A phenylalanine on a helix of Ribonuclease Y, from Methanosarcinaceae, is our landmark: side chains from both helices of a 68-residue minibinder gather around it.

Here is the target: MISREKALQILKEEGCEEKVIAHCCVVSEVAVCLARKNIEAGRDVNVEFVEIGGLLHDLGRARSHGMDHAVIGAELAQKYNLDDAILKIIKKHIGAGLTPEEANYFGLPADDYMPRTWEEKIVAHADNIVKGDEVISLKKRLKILKERGVDKESRKRVKELAHEVDFETSDEMDDRIKDKSPVFIKK

And here is the starting binder: QVTKEELFNTIKRFFKNSEFIEDYDGKKVKVTDEGIIISDKDGSSIYKPLGDISKEELQEILAFLFDN

Modelled complex:
């Protein structure tokens, strides 16, 4: 398993912009917090896979700003001898995953883009509640997706994912997560 | 395998009633029947017919749906 410092080095070495790196750090920290809560709830979660998967989830943005950045990121990560579980976290992080039909009409290779492990689900959800380098509420994320034209079924999966891995996702609890995130301690 | 035309048709389906889509640099993109209009913050705009749009640019517009 690579270290956090090595993961950050990979992002820099591949040419990710500083704002992408900052975003990945926030997602990783949120994801680790979610992983710990899921462990307390009795789930078998590998915190190291969540941390490193969160850090590397947007690696592909070194090459592409398109929908294919998740696929490209997983391909780039292969050369660093990473566990296949981390490659799958990277590949499956868009929204709450992509159905085969969505992947096809978004022009992605035929593959499984649905989060299935706790680690995959946790990183995808953490990414959904981070905008740039700031934690946002699930309600705000769902509003953004609706305004962008994301269809009702895709938004439903984002909501369901959140409820599955983030036990404080009620409208009141979304604000509490935002205010108590480790990333925002000094605010 | 997905063609540029198929990607553009997918974009039109998702952005059918949207006037503008804000891209990564804060620019706005409006999808028309035959191309896109890119508007800068200063109000200037450029029309690009589908023939002038790369497959990569279409992928970037699609990524806006889920961009964080």
């Amino acid at each position: 398993m690579i270290s956090r410092e090595k993961a950050l080095q990979i992002l820099k070495e591949e040419g990710c912009e500083e704002k992408v790196i900052a975003h990945c750090c926030v997602v990783s920290e949120v994801a680790v917090c979610l992983a710990r809560k899921n462990i307390e709830a009795g789930r078998d979660v590998n915190v190291e896979f969540v941390e490193i998967g969160g850090l590397l989830h947007d690696l592909g943005r070194a090459r592409s700003h398109g929908m294919d950045h998740a696929v490209i990121g997983a391909e780039l990560a292969q050369k660093y001898n990473l566990d296949d579980a981390i490659l799958k976290i990277i590949k499956k992080h868009i929204g709450a995953g992509l159905t085969p039909e969505e992947a096809n009409y978004f022009g992605l290779p035929a593959d499984d883009y649905m989060p299935r492990t706790w680690e995959e689900k946790i990183v995808a959800h953490a990414d959904n509640i981070v905008k740039g380098d700031e934690v946002i509420s699930l309600k705000k994320r769902l509003k953004i997706l609706k305004e962008r034209g994301v269809d009702k079924e895709s938004r439903k999966r984002v909501k369901e994912l959140a409820h599955e891995v983030d036990f404080e996702t009620s409208d009141e609890m979304d604000d509490r997560i935002k205010d108590k995130s480790p990333v925002f301690i000094k605010k | 395998q997905v063609t540029k035309e198929e990607l553009f048709n997918t974009i039109k389906r998702f952005f059918k009633n949207s006037e503008f889509i804000e891209d990564y640099d804060g620019k706005k993109v409006k999808v028309t029947d035959e191309g896109i209009i890119i508007s800068d913050k200063d109000g200037s705009s450029i029309y690009k017919p589908l023939g002038d749009i790369s497959k990569e640019e279409l992928q970037e517009i699609l990524a806006f749906l889920f961009d964080n």

That landmark is the target's Phe106. The binder's first helix meets it through Thr10 and Phe14, and the second through Leu62, Leu65 and Phe66, while the binder's tail reaches the target's Arg61, Asp127, Arg141 and Arg148. All the structures and outcomes we discuss are computed, and none has been checked by experiment. We compare each design with the best one so far, which we call the reference.

We begin with L7F/T10V/Y24E/E60L, which ranks far worse than the starting binder. In the reference, binder Thr10 hydrogen-bonds to the backbone of target Tyr105, and Leu7 lies nearby. Binder Tyr24 and Glu60 rest against target Lys19 and His65, respectively. Valine lacks threonine's hydroxyl and glutamate lacks tyrosine's ring, so either loss could matter, but the new binder cannot be placed reliably and we cannot single out a cause.

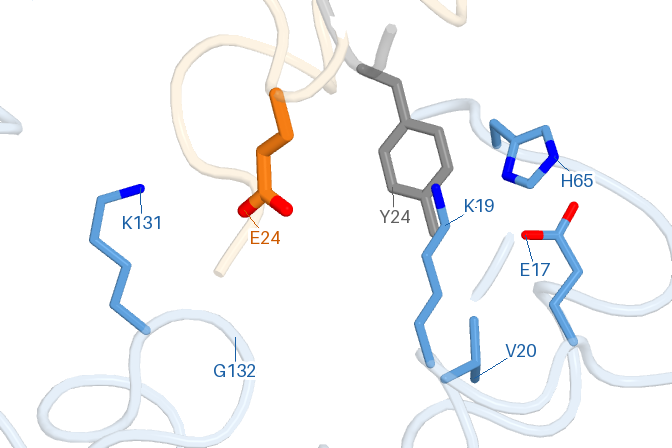
Y24E is laid onto the earlier pose near target Glu17, Lys19, Val20 and His65, with the old side chain gray, the new one orange and target residues blue. Each close-up shows one of several predicted models, with close polar atoms joined by dashes; the description keeps to bonds found in a majority of the models.

S44K, on the binder's fourth strand, is predicted to diminish binding. The serine has no lasting contact with the target, yet with a longer, positively charged lysine there, the binder's placement becomes uncertain. The contacts do not explain this result.

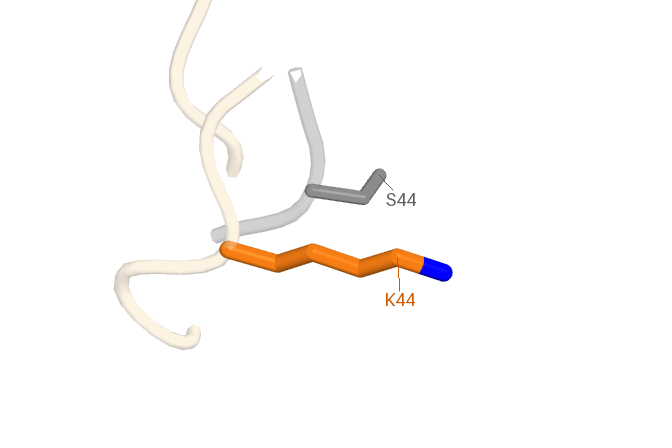
S44K is shown with no target residue close enough to draw.

Next comes V2Y/R13W/A63V, predicted to destabilize the complex severely. In the reference, binder Val2 sits against target Gly107, Arg13 grazes target Tyr105, and Ala63 lies on target Gly66 and Met67. Every replacement adds bulk, so crowding is plausible, although we have no dependable structure in which to locate it.

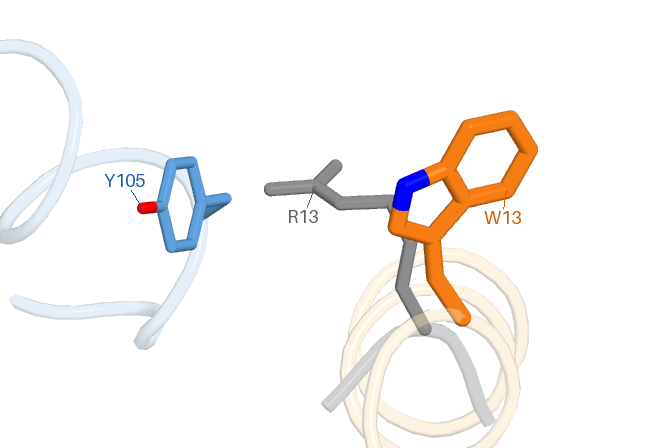
R13W is laid onto the earlier pose beside target Tyr105.

A63G, in the second helix, ranks better. Without alanine's methyl group, this position only brushes the target loop from His65 to Met67. Meanwhile, binder Gln59 gains packing and a hydrogen bond to the backbone at target Asp68, and binder Glu60 bonds to the backbone of target His65, though binder Phe66 loses touch with target Phe106. Removing the methyl probably lets the helix settle against the loop. This design becomes the reference.

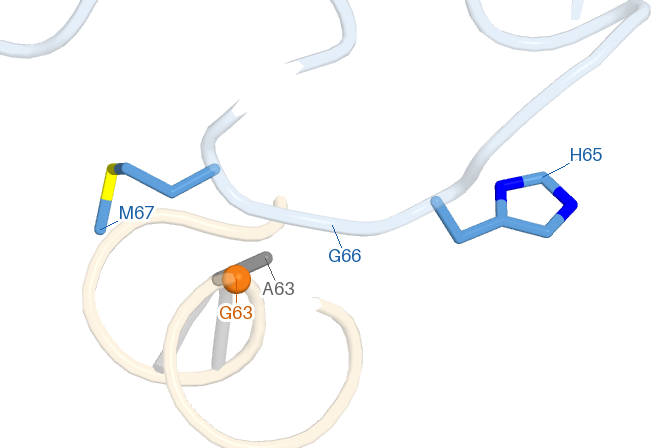
A63G is shown beside target His65, Gly66 and Met67.

F20I/E34D/G63A is expected to reduce affinity. Binder loop positions 20 and 34 make no regular target contact before or after. With alanine back at 63, the contacts that Gln59 and Glu60 just gained disappear, and binder Phe66 returns to target Phe106. That reversal points toward the methyl group, although the other replacements may contribute. We keep Gly63.

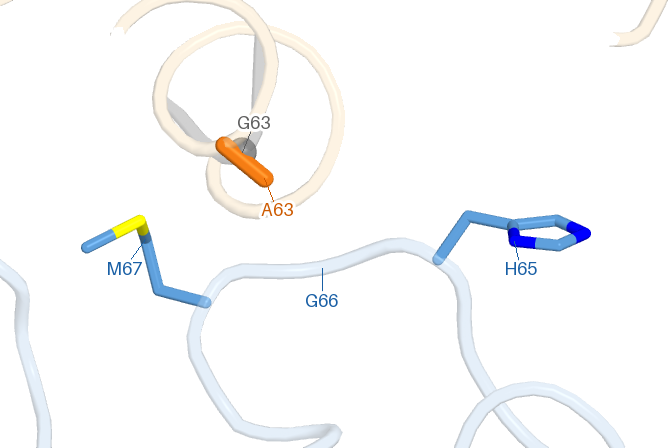
G63A is shown against target His65, Gly66 and Met67.

With L65M alone, the design ranks worse. Leu65, on the binder's second helix, nestles among target Met67, Phe106 and Val150, whereas methionine retains only Val150. Binder Gln59 also loses hydrogen bonds to the backbone of target Met67 and Asp68, although binder Phe66 regains target Phe106. In this setting, branched leucine seems to fill the space better than flexible methionine.

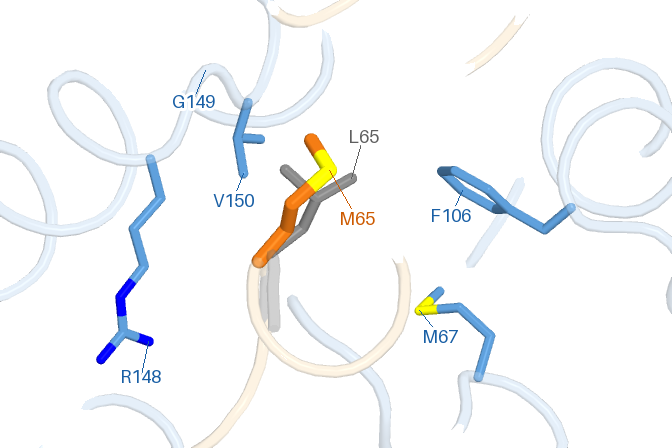
L65M is shown among target Met67, Phe106 and Val150.

The combination L7Q/F15M/L65K is predicted to be highly damaging. Both binder leucines touch target Phe106 in the reference, and binder Phe15 skims target Arg148. No reliable arrangement emerges for the new complex. Putting glutamine and charged lysine against a hydrophobic patch is a likely liability, but their effects are not separated here.

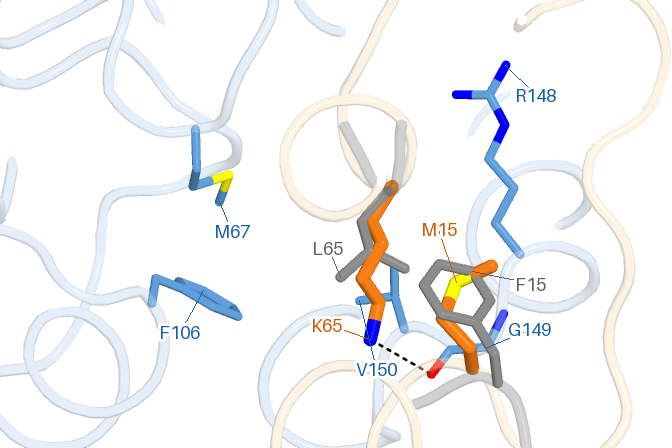
L65K and F15M are shown with target Met67, Phe106, Arg148 and Val150.

For F15M/D42K/F64L/D67Y, the prediction is sharply diminished binding. In the reference, binder Asp67 forms a salt bridge with target Arg61, binder Phe64 leans on target Arg148, and the binder's loop residue Asp42 has no steady partner. The replacements remove two negative charges and add a positive one, which may suit this arginine-rich site poorly. With the new pose unresolved, that remains a guess.

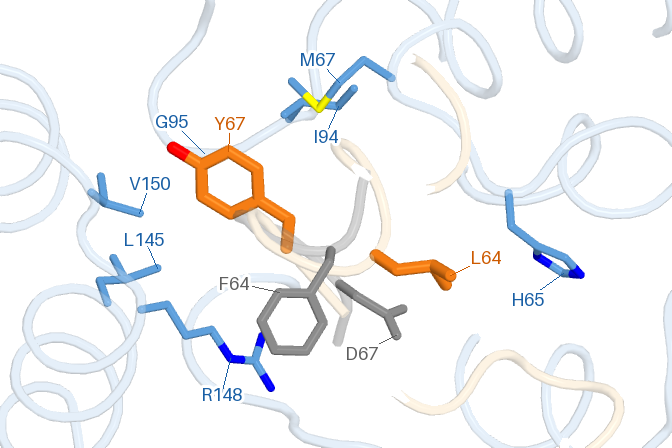
D67Y and F64L are shown with target His65, Met67, Ile94 and Arg148.

Now take S18V, in a binder loop: it is predicted to stabilize the complex greatly. Serine makes no persistent contact, while valine just reaches target Glu147, Arg148 and Gly149. A small hydrophobic group may suit the aliphatic part of that arginine, or its branching may steady the loop, but such light contact hardly explains so large a gain. Val18 joins Gly63 in the reference.

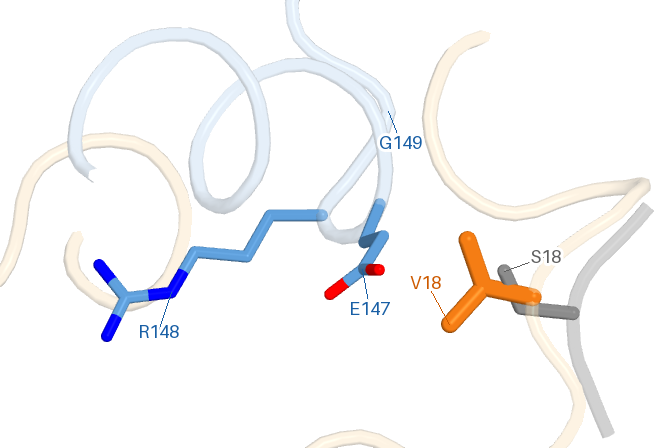
S18V is shown near target Glu147, Arg148 and Gly149.

Y24W is predicted to be tolerated, ranking about level with the reference. The tyrosine in this binder loop lies against target Lys19 and His65. Tryptophan keeps those partners, extends to target Val20 and Arg61, and hydrogen-bonds with target Glu17, His65 and, through its backbone, Lys19. However, binder Glu60 loses its bond to target His65. The extra contacts bring no net advantage, so Tyr24 stays.

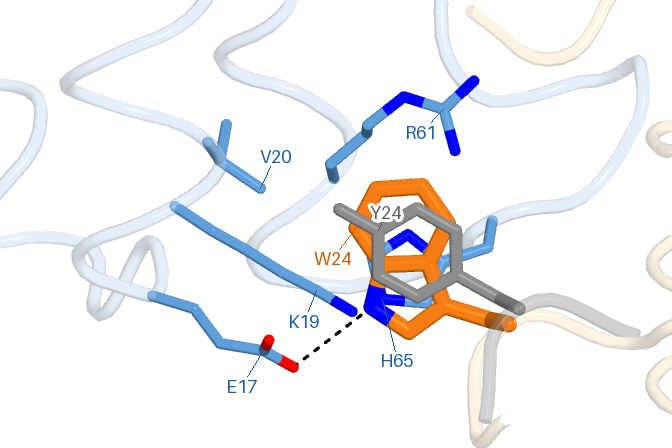
Y24W is shown among target Glu17, Lys19, Val20, Arg61 and His65.

On its own, D67Y is expected to reduce affinity sharply. The aspartate in the binder's tail pairs with target Arg61, and its backbone bonds to target Arg148. Neutral tyrosine cannot form that salt bridge, and the binder no longer finds a trustworthy placement. This reference appears to depend on the charge pair, or to have difficulty accommodating the ring.

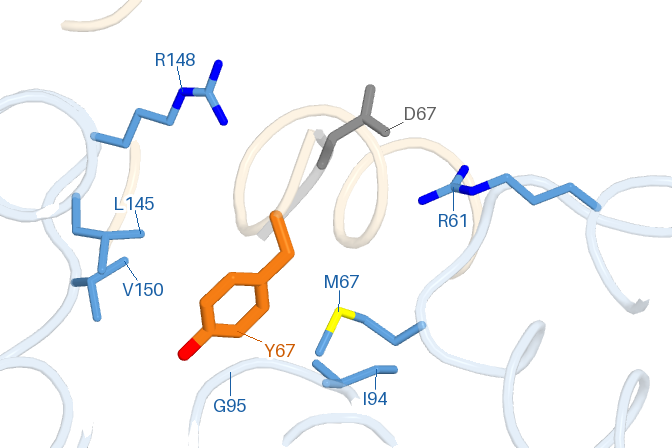
D67Y is shown with target Arg61, Met67, Ile94 and Arg148.

I11A/E60V/F64L/L65M is predicted to boost binding. Position 11, in the first helix, stays out of the interface. On the second helix, Val60 touches target Gly66 in place of His65, Leu64 keeps the backbone bond to target Arg148 but gives up the packing, and Met65 holds target Phe106 and Val150. Binder Leu62 and Met65 both lose target Met67, while binder Val18 and Ile21 now settle against Arg148, perhaps taking over from the departed ring. Notice that L65M ranks worse alone, so its cost is either offset or altered here. All four replacements enter the reference, with no individual credit.

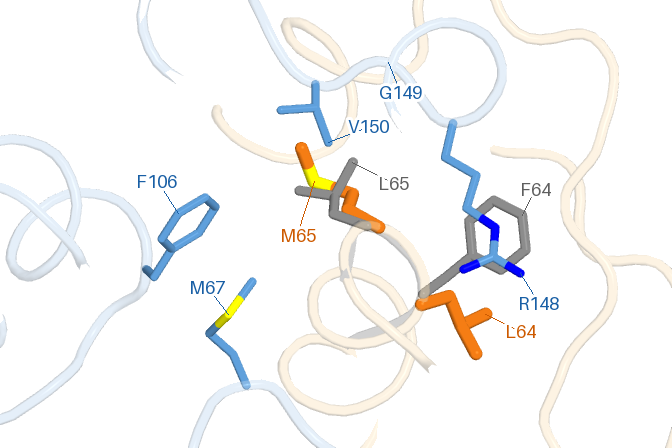
L65M and F64L are shown beside target Met67, Phe106, Arg148 and Val150.

L64Y/F66N/N68L ranks far worse. Binder Phe66 fills a largely hydrophobic pocket of target Met67, Ile94, Gly95, Leu145 and Val150. Asparagine retains only Ile94, adding a backbone bond to target Arg61. At the binder's tip, Leu68 trades asparagine's hydrogen bonds to target Asp127 and Arg141 for contact with target Lys19, Val20, His23 and Arg61. Binder Tyr64 keeps its backbone bond to target Arg148, but Val18 and Ile21 lose their hold on that arginine. The vacated pocket and the lost polar anchor are both plausible causes.

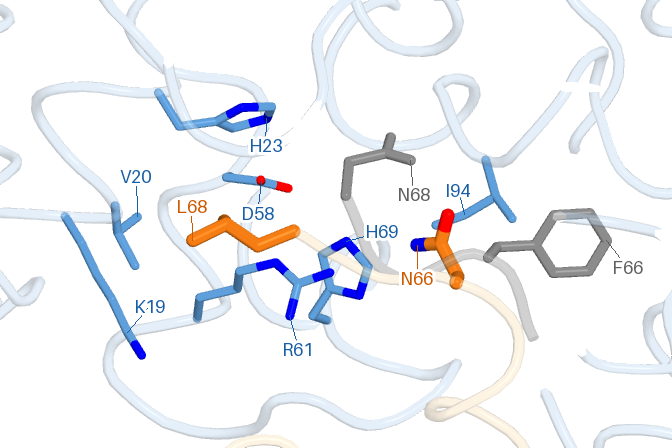
N68L and F66N are shown with target Lys19, Val20, His23, Arg61 and Ile94.

We turn to S39R/E56A/D67Y, which is expected to enhance affinity. Binder positions 39, on the third strand, and 56, on the second helix, have no consistent target partner before or after. Tyr67 loses the salt bridge to target Arg61 and keeps the backbone bond to target Arg148. Why does a replacement that ranks far worse alone now appear in a better design? Its two companions or the four replacements adopted since may be responsible, but the contacts do not say. This design becomes the reference.

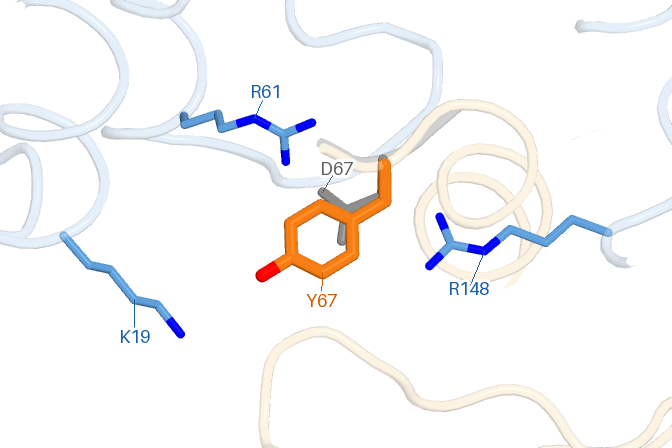
D67Y is shown near target Lys19, Arg61 and Arg148.

E57D leaves predicted binding essentially unchanged. This second-helix position engages the target with neither side chain, and shortening it preserves the charge, which probably explains the indifference. We retain Glu57.

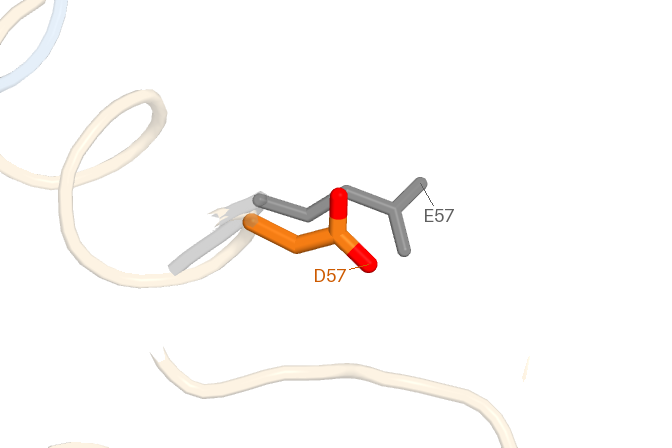
E57D is shown without any target residue in drawing range.

N17G ranks about the same as the reference. Neither asparagine nor glycine makes sustained target contact from this binder loop, so the side chain seems dispensable, even next to Val18. The reference is unchanged.

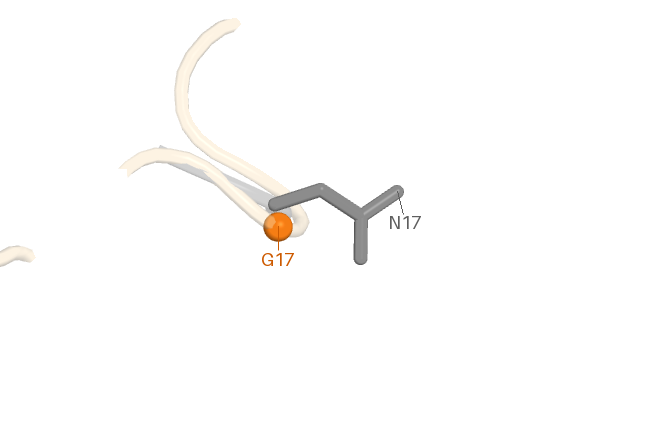
N17G is shown with no target residue near enough to appear.

F15R/Y24F/F66Y/Y67F is predicted to destabilize the complex substantially. At binder position 24, it removes the hydroxyl that probably makes the hydrogen bond to target Glu17, and at 66 it adds one to a ring sitting in the hydrophobic pocket. Binder Arg15 could bring a positive charge near target Arg148, while position 67 holds that arginine only through its backbone in the reference. The new complex has no well-defined geometry, so we cannot apportion the blame.

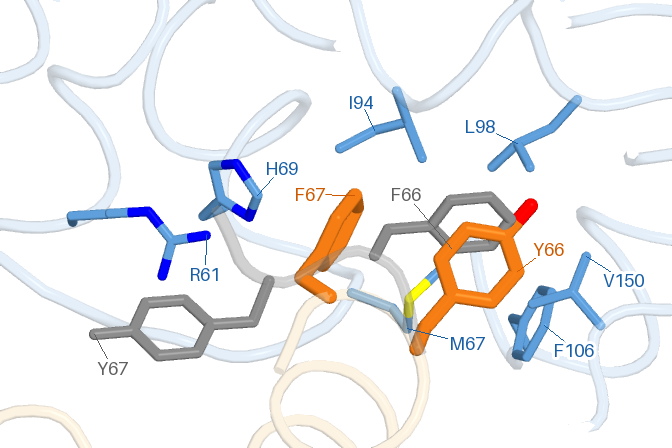
F66Y and Y67F are shown with target Arg61, Met67, Ile94, Phe106 and Val150.

The best design overall therefore carries I11A/S18V/S39R/E56A/E60V/A63G/F64L/L65M/D67Y. It ranks far better than the start, and its interface is predicted with confidence.

Here is its sequence: QVTKEELFNTAKRFFKNVEFIEDYDGKKVKVTDEGIIIRDKDGSSIYKPLGDISKAELQVILGLMFYN

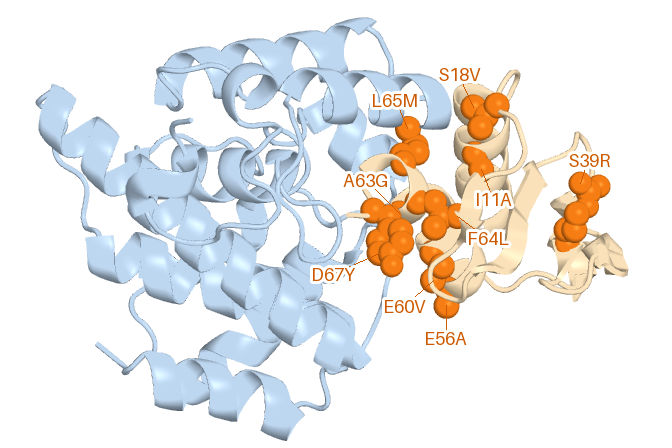
The whole final complex is shown with the target pale blue, the binder pale orange and the side chains that differ from the start as orange spheres.

So what does this target want? The predictions favor hydrophobic cover around its Phe106, supplied by binder Leu7, Phe14, Leu62 and a nonpolar residue at 65, with binder Phe66 in the neighboring pocket. Polar anchors surround that core: binder Thr10 and Gln59 bond to the target's backbone, binder Asn68 to target Asp127 and Arg141, and tyrosine or tryptophan at binder position 24 to target Glu17. The clearest gains from single replacements are glycine at 63, where the binder's helix meets a target loop, and valine at 18, beside target Arg148.

The predictions disfavor lysine at binder position 44, as well as designs with added bulk at 63, polar groups at 7, 65 or 66, or leucine at 68, although much of that evidence comes from combined replacements. Methionine at 65 and tyrosine at 67 each rank worse alone yet belong to the best design, so the predictions support them only in the company of other replacements.